The target was HspR, a MerR family transcriptional regulator and heat shock protein from Desulfuromonadales.

Target sequence: MKKYPISVDSDNQKVHFEYRLVARMARVSEEFIHRCEHEDLVTAHTMLHGAKGLTSEDISKIKLIRHLHQDMGLNLEAIDFVLRYRERIQQLESQLNELRQQLRQEKLEHEADVLTLCRRLAKLNDNE

Starting minibinder sequence: GERERRFINRILTNIAGKMLAFAPRYRREKRESGEATGESEAFARLLITIADAILEDVRRSEA

The predicted pose of the binder on its target:
């Protein structure tokens, strides 16, 4: 059993995993992870004690890269292109959700304003 | 230019087509073999989502 295969970046509060653990979790070789780094598909962070580590988000990305490579047969260059589209889709979905939340909030504020006006009108009519 | 845009759009359409052909076959094969998991279903759905986004980009580029 290896002590401390997991490290937490104090500045980011993210858990970082050493390469050997990442390889086991993503069912890839450490060599495959290094190839992904060489192609700039993932970027390891330097942890507080100087070792390099990868986050859980990186592990999920490596699993996706494995599926694209092993199951669909894409080379790493094509995979980079696919991953850029995935990021764009995620960004657009986030922007859409933010706009939907703004619209919902504005509707609630409008409805509250109308109710307030109705209550004020009712009060004025009763004070006669 | 326009010639580069048409070339890129052809590549994009080819990739999207491969994804759309692969994803339902992959999903079916995993279900029939009893190997379907949440991970394999998520992968198939992701491929379809990415392919649809690619084809929408191509359509907008050609409008």
């Amino acid at each position: 059993m290896k002590k401390y295969p997991i490290s937490v970046d104090s500045d980011n509060q993210k858990v970082h995993f050493e390469y050997r653990l990442v390889a086991r979790m993503a069912r890839v070789s450490e060599e495959f992870i290094h190839r992904c780094e060489h192609e700039d598909l993932v970027t390891a962070h330097t942890m507080l004690h100087g070792a390099k580590g990868l986050t859980s988000e990186d592990i999920s990305k490596i699993k996706l890269i494995r599926h694209l490579h092993q199951d669909m047969g894409l080379n790493l260059e094509a995979i980079d292109f696919v991953l850029r589209y995935r990021e764009r889709i995620q960004q657009l979905e986030s922007q859409l959700n933010e706009l939907r939340q703004q619209l919902r909030q504005e509707k609630l504020e409008h409805e509250a304003d109308v109710l307030t006006l109705c209550r004020r009108l009712a009060k004025l009519n009763d004070n006669e | 230019g326009e010639r580069e845009r048409r070339f890129i759009n052809r590549i994009l359409t080819n990739i999207a087509g491969k994804m759309l052909a692969f994803a339902p076959r992959y999903r079916r094969e995993k279900r029939e073999s009893g190997e379907a998991t949440g991970e394999s279903e998520a992968f198939a759905r992701l491929l379809i989502t990415i392919a649809d986004a690619i084809l929408e980009d191509v359509r907008r580029s050609e409008a």

Binding was never measured; all structures and outcomes described here were computed predictions.

In the first trial, where p.Asp57Glu was made in the starting binder, predicted affinity slipped. Asp57, in helix 2, had rested against target Tyr85, hydrogen-bonded to it and formed a salt bridge with target Arg88. The variant could not be placed reliably on the target. Glutamate kept the charge, so its extra length may have fitted poorly in this background.

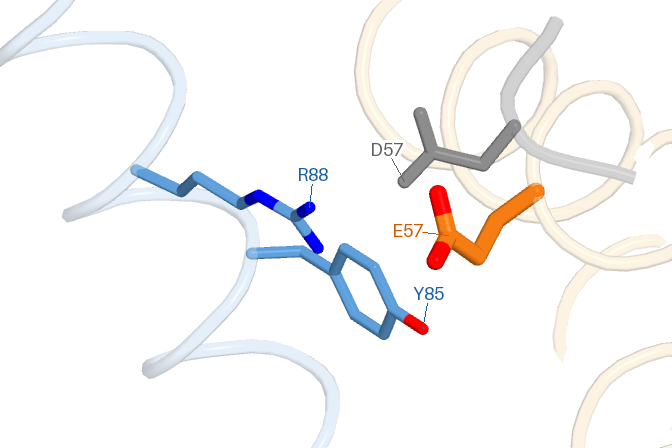
Binder p.Asp57Glu is shown with target Tyr85 and Arg88, with the old side chain gray, the new one orange and target residues blue. Only one of the repeated predictions is pictured each time, with dashes for its possible hydrogen bonds; the description keeps to bonds found in a majority of the models.

The combination p.Met19Tyr/p.Tyr26Thr/p.Phe43Gln was a predicted setback. In binder helix 1, Met19 had contacted target Met72 and Val82, while Tyr26 only grazed the target. Phe43, in helix 2, had covered target Leu64, His67 and Leu68. No dependable complex emerged. Added polarity at these largely hydrophobic sites was a plausible cause, although the substitutions were not separated.

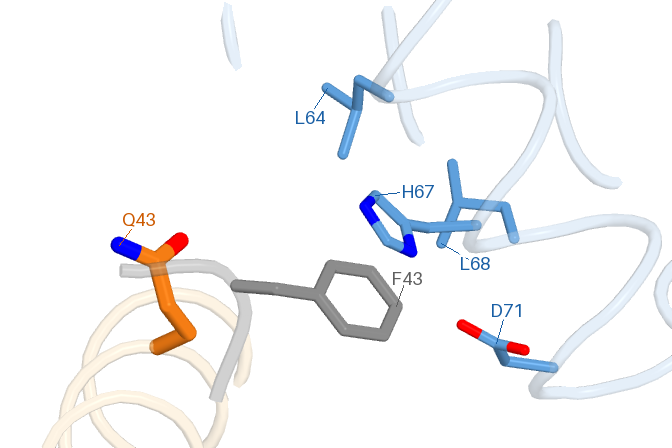
Binder p.Phe43Gln is overlaid on the earlier pose beside target Leu64, His67, Leu68 and Asp71.

The substitution p.Asp57Trp was a computed loss for binding, and the binder's position became uncertain. A bulky, neutral indole could not reproduce the charge pairing with target Arg88 and may also have crowded target Tyr85.

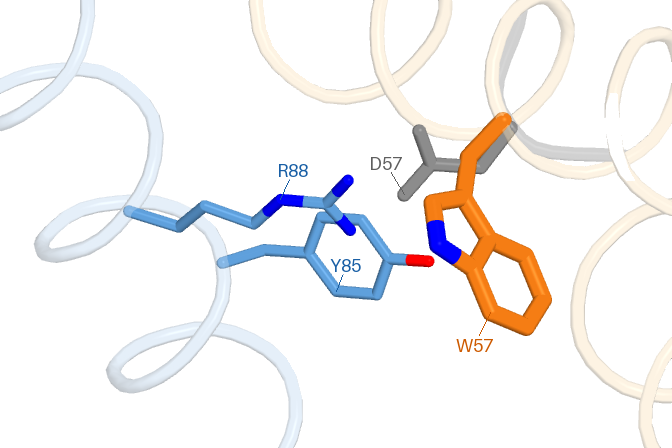
Binder p.Asp57Trp is overlaid on the earlier pose beside target Tyr85 and Arg88.

With p.Thr13Ser/p.Met19Gln/p.Ile54Met, modelled affinity fell. Binder Thr13 had made no consistent contact, Met19 had lain against target Met72 and Val82, and Ile54 had touched target Tyr85. A polar amide at position 19 may have suited its nonpolar neighbors poorly, but the variant gave no reliable structure, and this trial alone could not single out a substitution.

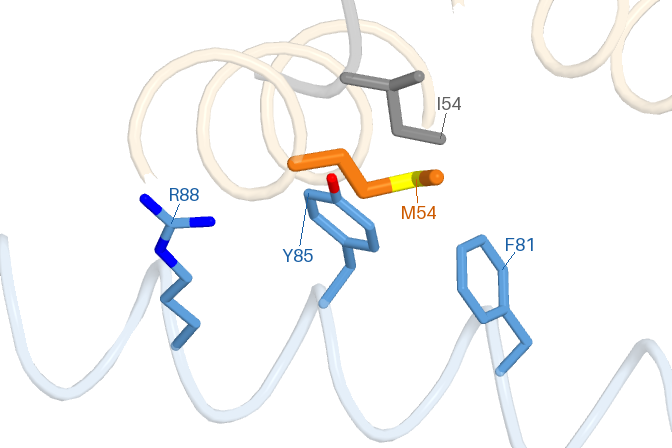
Binder p.Ile54Met is overlaid on the earlier pose beside target Phe81, Tyr85 and Arg88.

On its own, p.Phe43Ser was a likely setback for predicted binding. Its contacts could not be assigned, but a small, polar serine presumably left exposed the surface of target Leu64, His67 and Leu68 that the phenyl ring had covered.

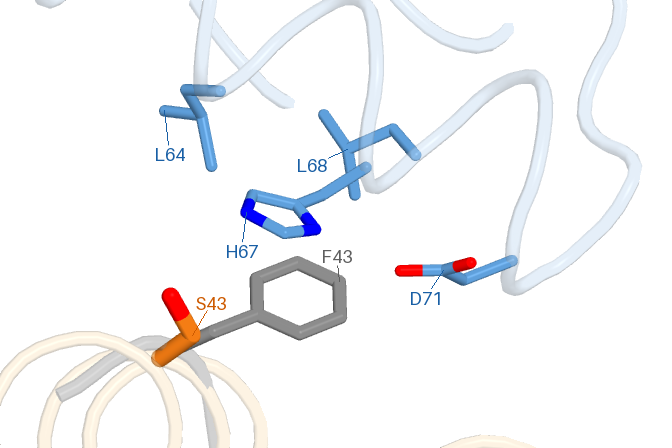
Binder p.Phe43Ser is overlaid on the earlier pose beside target Leu64, His67, Leu68 and Asp71.

At the same position, p.Phe43Val was a predicted loss for binding, again without a well-defined complex. Because valine is nonpolar, the result suggested that this part of the target needed the size or flat shape of the ring as well as hydrophobicity.

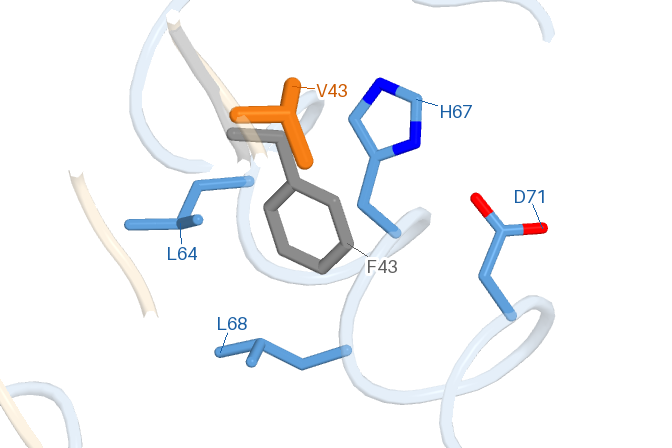
Binder p.Phe43Val is overlaid on the earlier pose beside target Leu64, His67, Leu68 and Asp71.

Where p.Leu47Glu was introduced in helix 2, expected affinity declined. Leu47 had sat against target Met72, and the variant had no trustworthy placement. Burying a carboxylate beside methionine would probably cost hydration without providing a countercharge. The starting design remained the current lead.

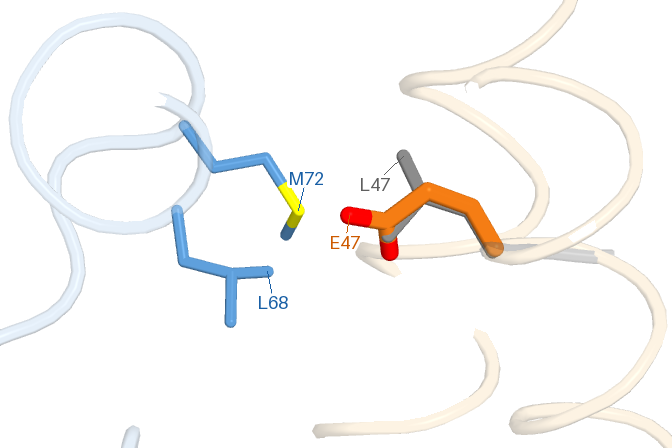
Binder p.Leu47Glu is overlaid on the earlier pose beside target Leu68 and Met72.

On its own, p.Ile54Met was predicted to be a large improvement, and the variant became the current lead. Whereas Ile54 had reached only Tyr85 of the target, Met54 reached Phe81, Val82 and Tyr85. The longer, unbranched side chain apparently fitted further into this hydrophobic patch. Binder Ile11, Ile15 and Met19 gained contacts with target Phe81, Leu74 and Leu68, respectively. Meanwhile, binder Phe43 lost target Leu68, and binder Leu46 drew away from target Leu64 and Arg86. The result implicated p.Thr13Ser, p.Met19Gln or both in the earlier decline.

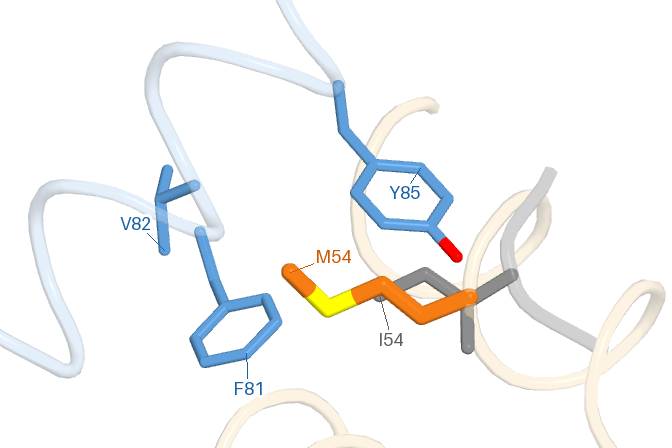
Binder p.Ile54Met is shown with target Phe81, Val82 and Tyr85.

The combination p.Phe43Asn/p.Leu46Glu/p.Thr49Tyr was a large computed loss for binding. In the current lead, Phe43 contacted target Leu64 and His67, Leu46 brushed target Arg86, and Thr49 met target Ile89. The new contacts were uncertain. Removal of the ring matched the earlier losses at position 43, although either accompanying substitution could have contributed.

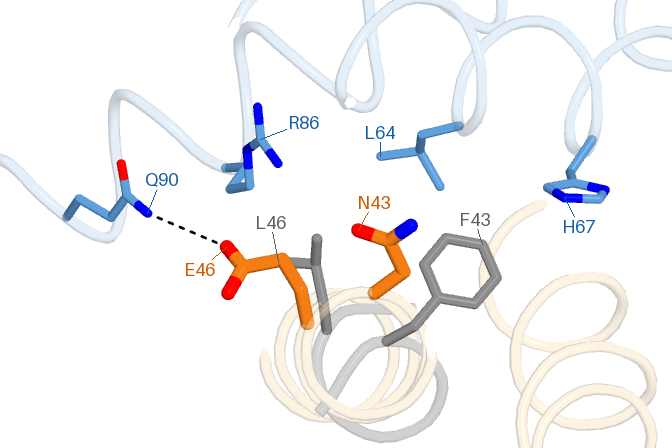
Binder p.Phe43Asn/p.Leu46Glu is shown with target Leu64, His67, Arg86 and Gln90.

With p.Lys18Leu/p.Leu46Glu/p.Ala53Phe, predicted affinity dropped sharply, and no convincing complex formed in the model. Binder Lys18 had leaned on target Leu74, and binder Ala53 on target Tyr85, where phenylalanine may have been too bulky. This trial shared p.Leu46Glu with the preceding one, but neither isolated its effect.

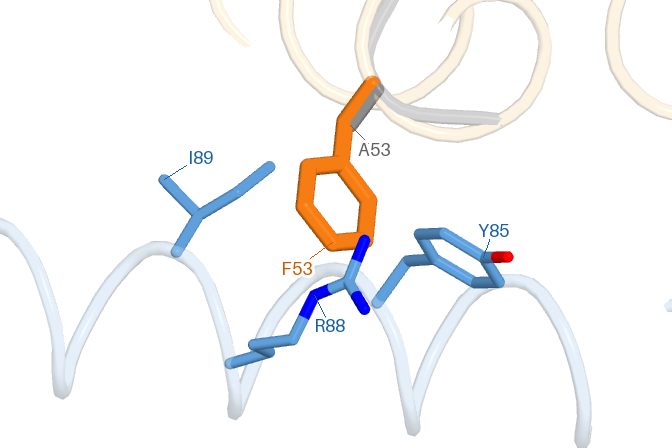
Binder p.Ala53Phe is overlaid on the earlier pose beside target Tyr85, Arg88 and Ile89.

Tested in the Met54 background, p.Asp57Glu was a major predicted setback. Glu57 kept the hydrogen bond to target Tyr85 but lost both the packing against it and the salt bridge to target Arg88. Binder Met19 also lost target Leu68, and binder Glu39 lost its salt bridge to target Lys63. In this setting, the extra methylene seemed to disturb the fit beyond its own site.

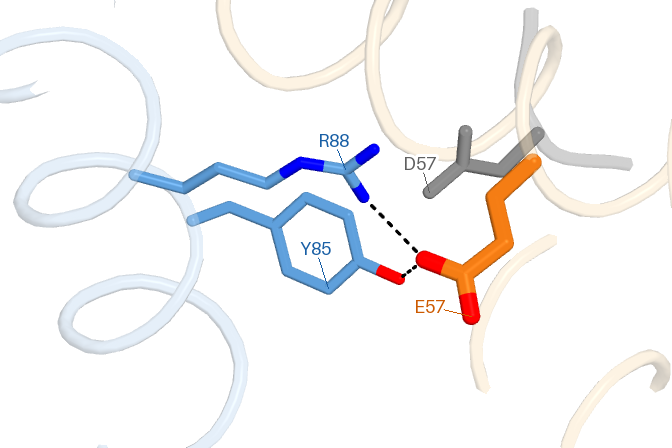
Binder p.Asp57Glu is shown with target Tyr85 and Arg88.

The substitution p.Met54Val was a large loss for modelled binding. Val54 touched only target Tyr85, as isoleucine had. Binder Phe43 and Leu46 recovered their starting contacts, while Ile11, Leu12 and Ile15 lost target Phe81, Tyr85 and Leu74, respectively. The two β-branched residues thus behaved alike, supporting the inference that position 54 benefited from reach and flexibility.

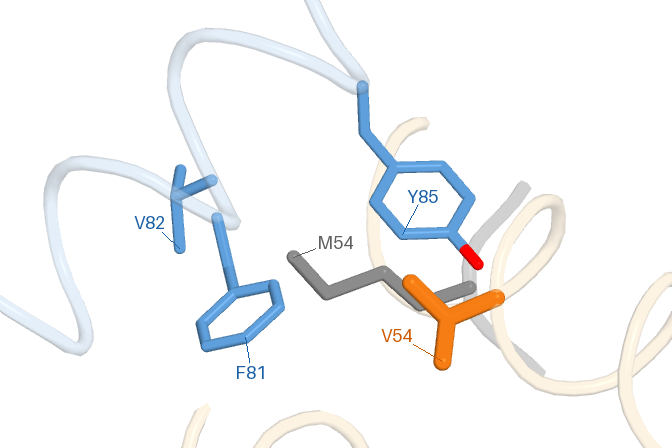
Binder p.Met54Val is shown with target Phe81, Val82 and Tyr85.

Where p.Arg27Leu was made in binder helix 1, predicted affinity was essentially preserved. Neither side chain engaged the target consistently, which probably explained the tolerance. Binder Ile15 moved from target Leu74 to Phe81, and binder Met19 lost target Leu68, with no evident net cost. The substitution was not retained.

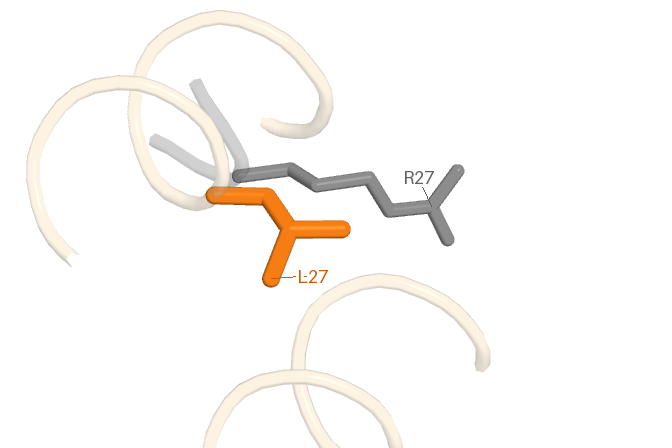
Binder p.Arg27Leu is shown with no target residue close enough to draw.

The combination p.Phe7Arg/p.Ile11Val/p.Phe22Tyr, all in helix 1, was a predicted improvement and was carried into the current lead. Phe7 had lacked a stable contact, whereas Arg7 formed a salt bridge with target Glu77. Val11 kept the contact with target Phe81. Tyr22 preserved the ring's packing on target Asp71 and Met72 and added hydrogen bonds to target His67 and Asp71, consistent with a hydroxyl that can both donate and accept. Binder Ile8 and Ile15 gained target Phe81, while Ile15 and Met19 lost target Leu74 and Leu68, respectively. The new polar pairings plausibly helped, but none of the substitutions was tested alone.

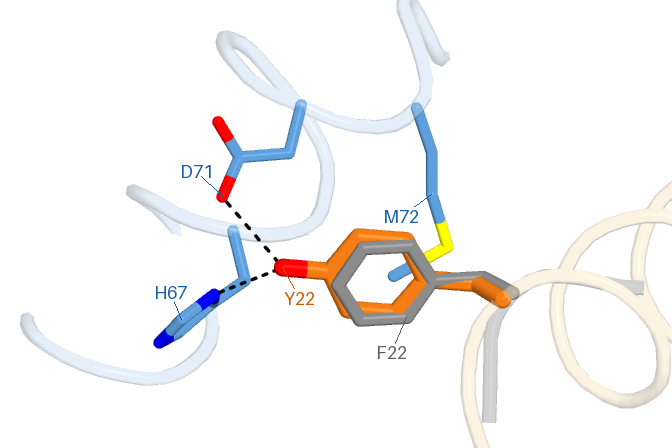
Binder p.Phe22Tyr is shown with target His67, Asp71 and Met72.

The combination p.Val11Trp/p.Ile50Gln/p.Ala53Met was a large predicted loss for binding. Binder Val11 had contacted target Phe81, Ile50 had nestled among target Val82, Arg86 and Ile89, and Ala53 had faced target Tyr85. The variant could not be positioned with confidence. Polarity at position 50 and added bulk at positions 11 and 53 were all possible causes.

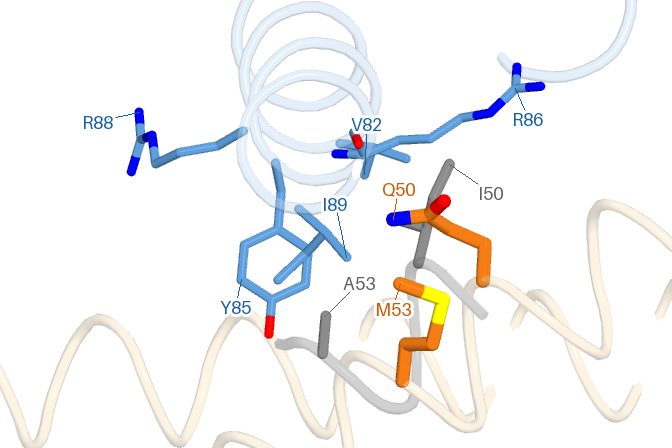
Binder p.Ile50Gln/p.Ala53Met is shown with target Val82, Tyr85, Arg86, Arg88 and Ile89.

With p.Ile15Val/p.Ala53Leu/p.Asp57Glu, computed affinity held about level, and the current lead was unchanged. Binder Val15 kept target Ala78 and exchanged Phe81 for Leu74, while binder Leu53 reached target Ile89 as well as Tyr85. Target Tyr85 gained binder Ile50 and lost binder Leu12. Glu57 again kept only its hydrogen bond to that tyrosine. The salt bridge to target Arg88 was therefore dispensable here, perhaps offset by the added packing or the helix 1 substitutions already in place.

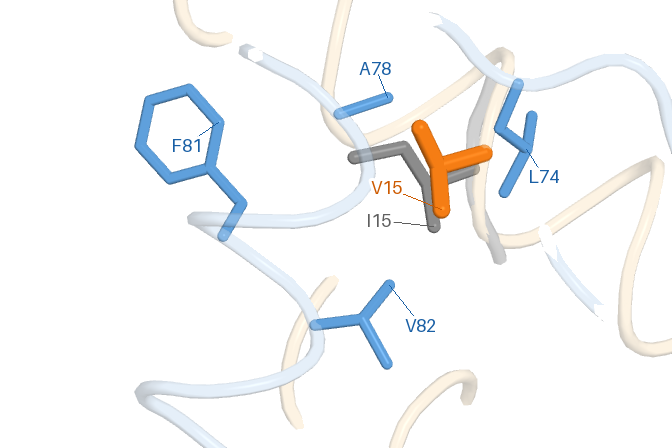
Binder p.Ile15Val is shown with target Leu74, Ala78, Phe81 and Val82.

The substitution p.Ile50Leu was likely a wash for predicted binding and was not carried forward. Leu50 kept target Arg86 and Ile89 and traded Val82 for Tyr85, while binder Met54 lost target Phe81. A hydrophobic side chain of the same size apparently served about equally well.

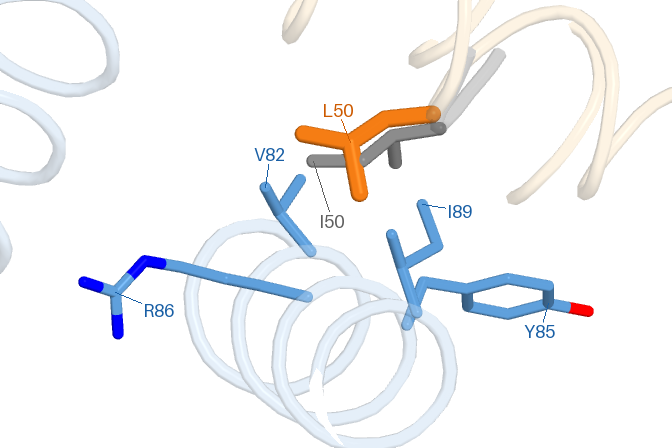
Binder p.Ile50Leu is shown with target Val82, Tyr85, Arg86 and Ile89.

The substitution p.Leu46Ile was roughly binding-neutral in the prediction and was not adopted. Leu46 had only skimmed target Arg86, and Ile46 made no persistent contact, so there was probably little to lose.

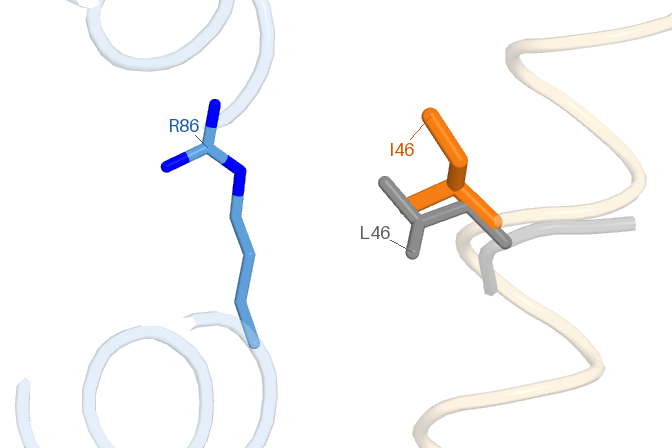
Binder p.Leu46Ile is shown with target Arg86.

The best design overall carried p.Phe7Arg/p.Ile11Val/p.Phe22Tyr/p.Ile54Met. It was predicted to bind far better than the starting design, and its interface was modelled with confidence.

Final sequence: GERERRRINRVLTNIAGKMLAYAPRYRREKRESGEATGESEAFARLLITIADAMLEDVRRSEA

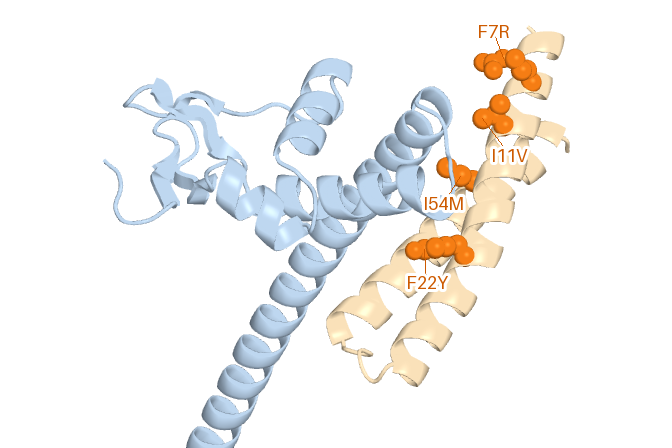
The whole final complex is shown with the target pale blue, the binder pale orange and the side chains that differ from the start as orange spheres.

Overall, the predictions favored hydrophobic coverage of target Phe81, Val82, Tyr85 and Ile89. The clearest preference was for a long, flexible methionine at binder position 54, accompanied by isoleucine or leucine at 50 and nonpolar helix 1 residues at 8, 11, 12, 15 and 19. Phenylalanine was preferred at binder position 43, against target Leu64 and His67. Around this core, binder Asp57 was the most dependable partner for target Tyr85 and Arg88. Binder Arg7, facing target Glu77, and binder Tyr22, facing target His67 and Asp71, were favored as a set with Val11.

The predictions disfavored β-branched residues at binder position 54, smaller or polar residues at 43, glutamate at 47 and tryptophan at 57, where glutamate was tolerated in only one combination. Polar replacements at 19, 46 and 50 appeared only in losing combinations, which made them suspect without establishing their individual costs.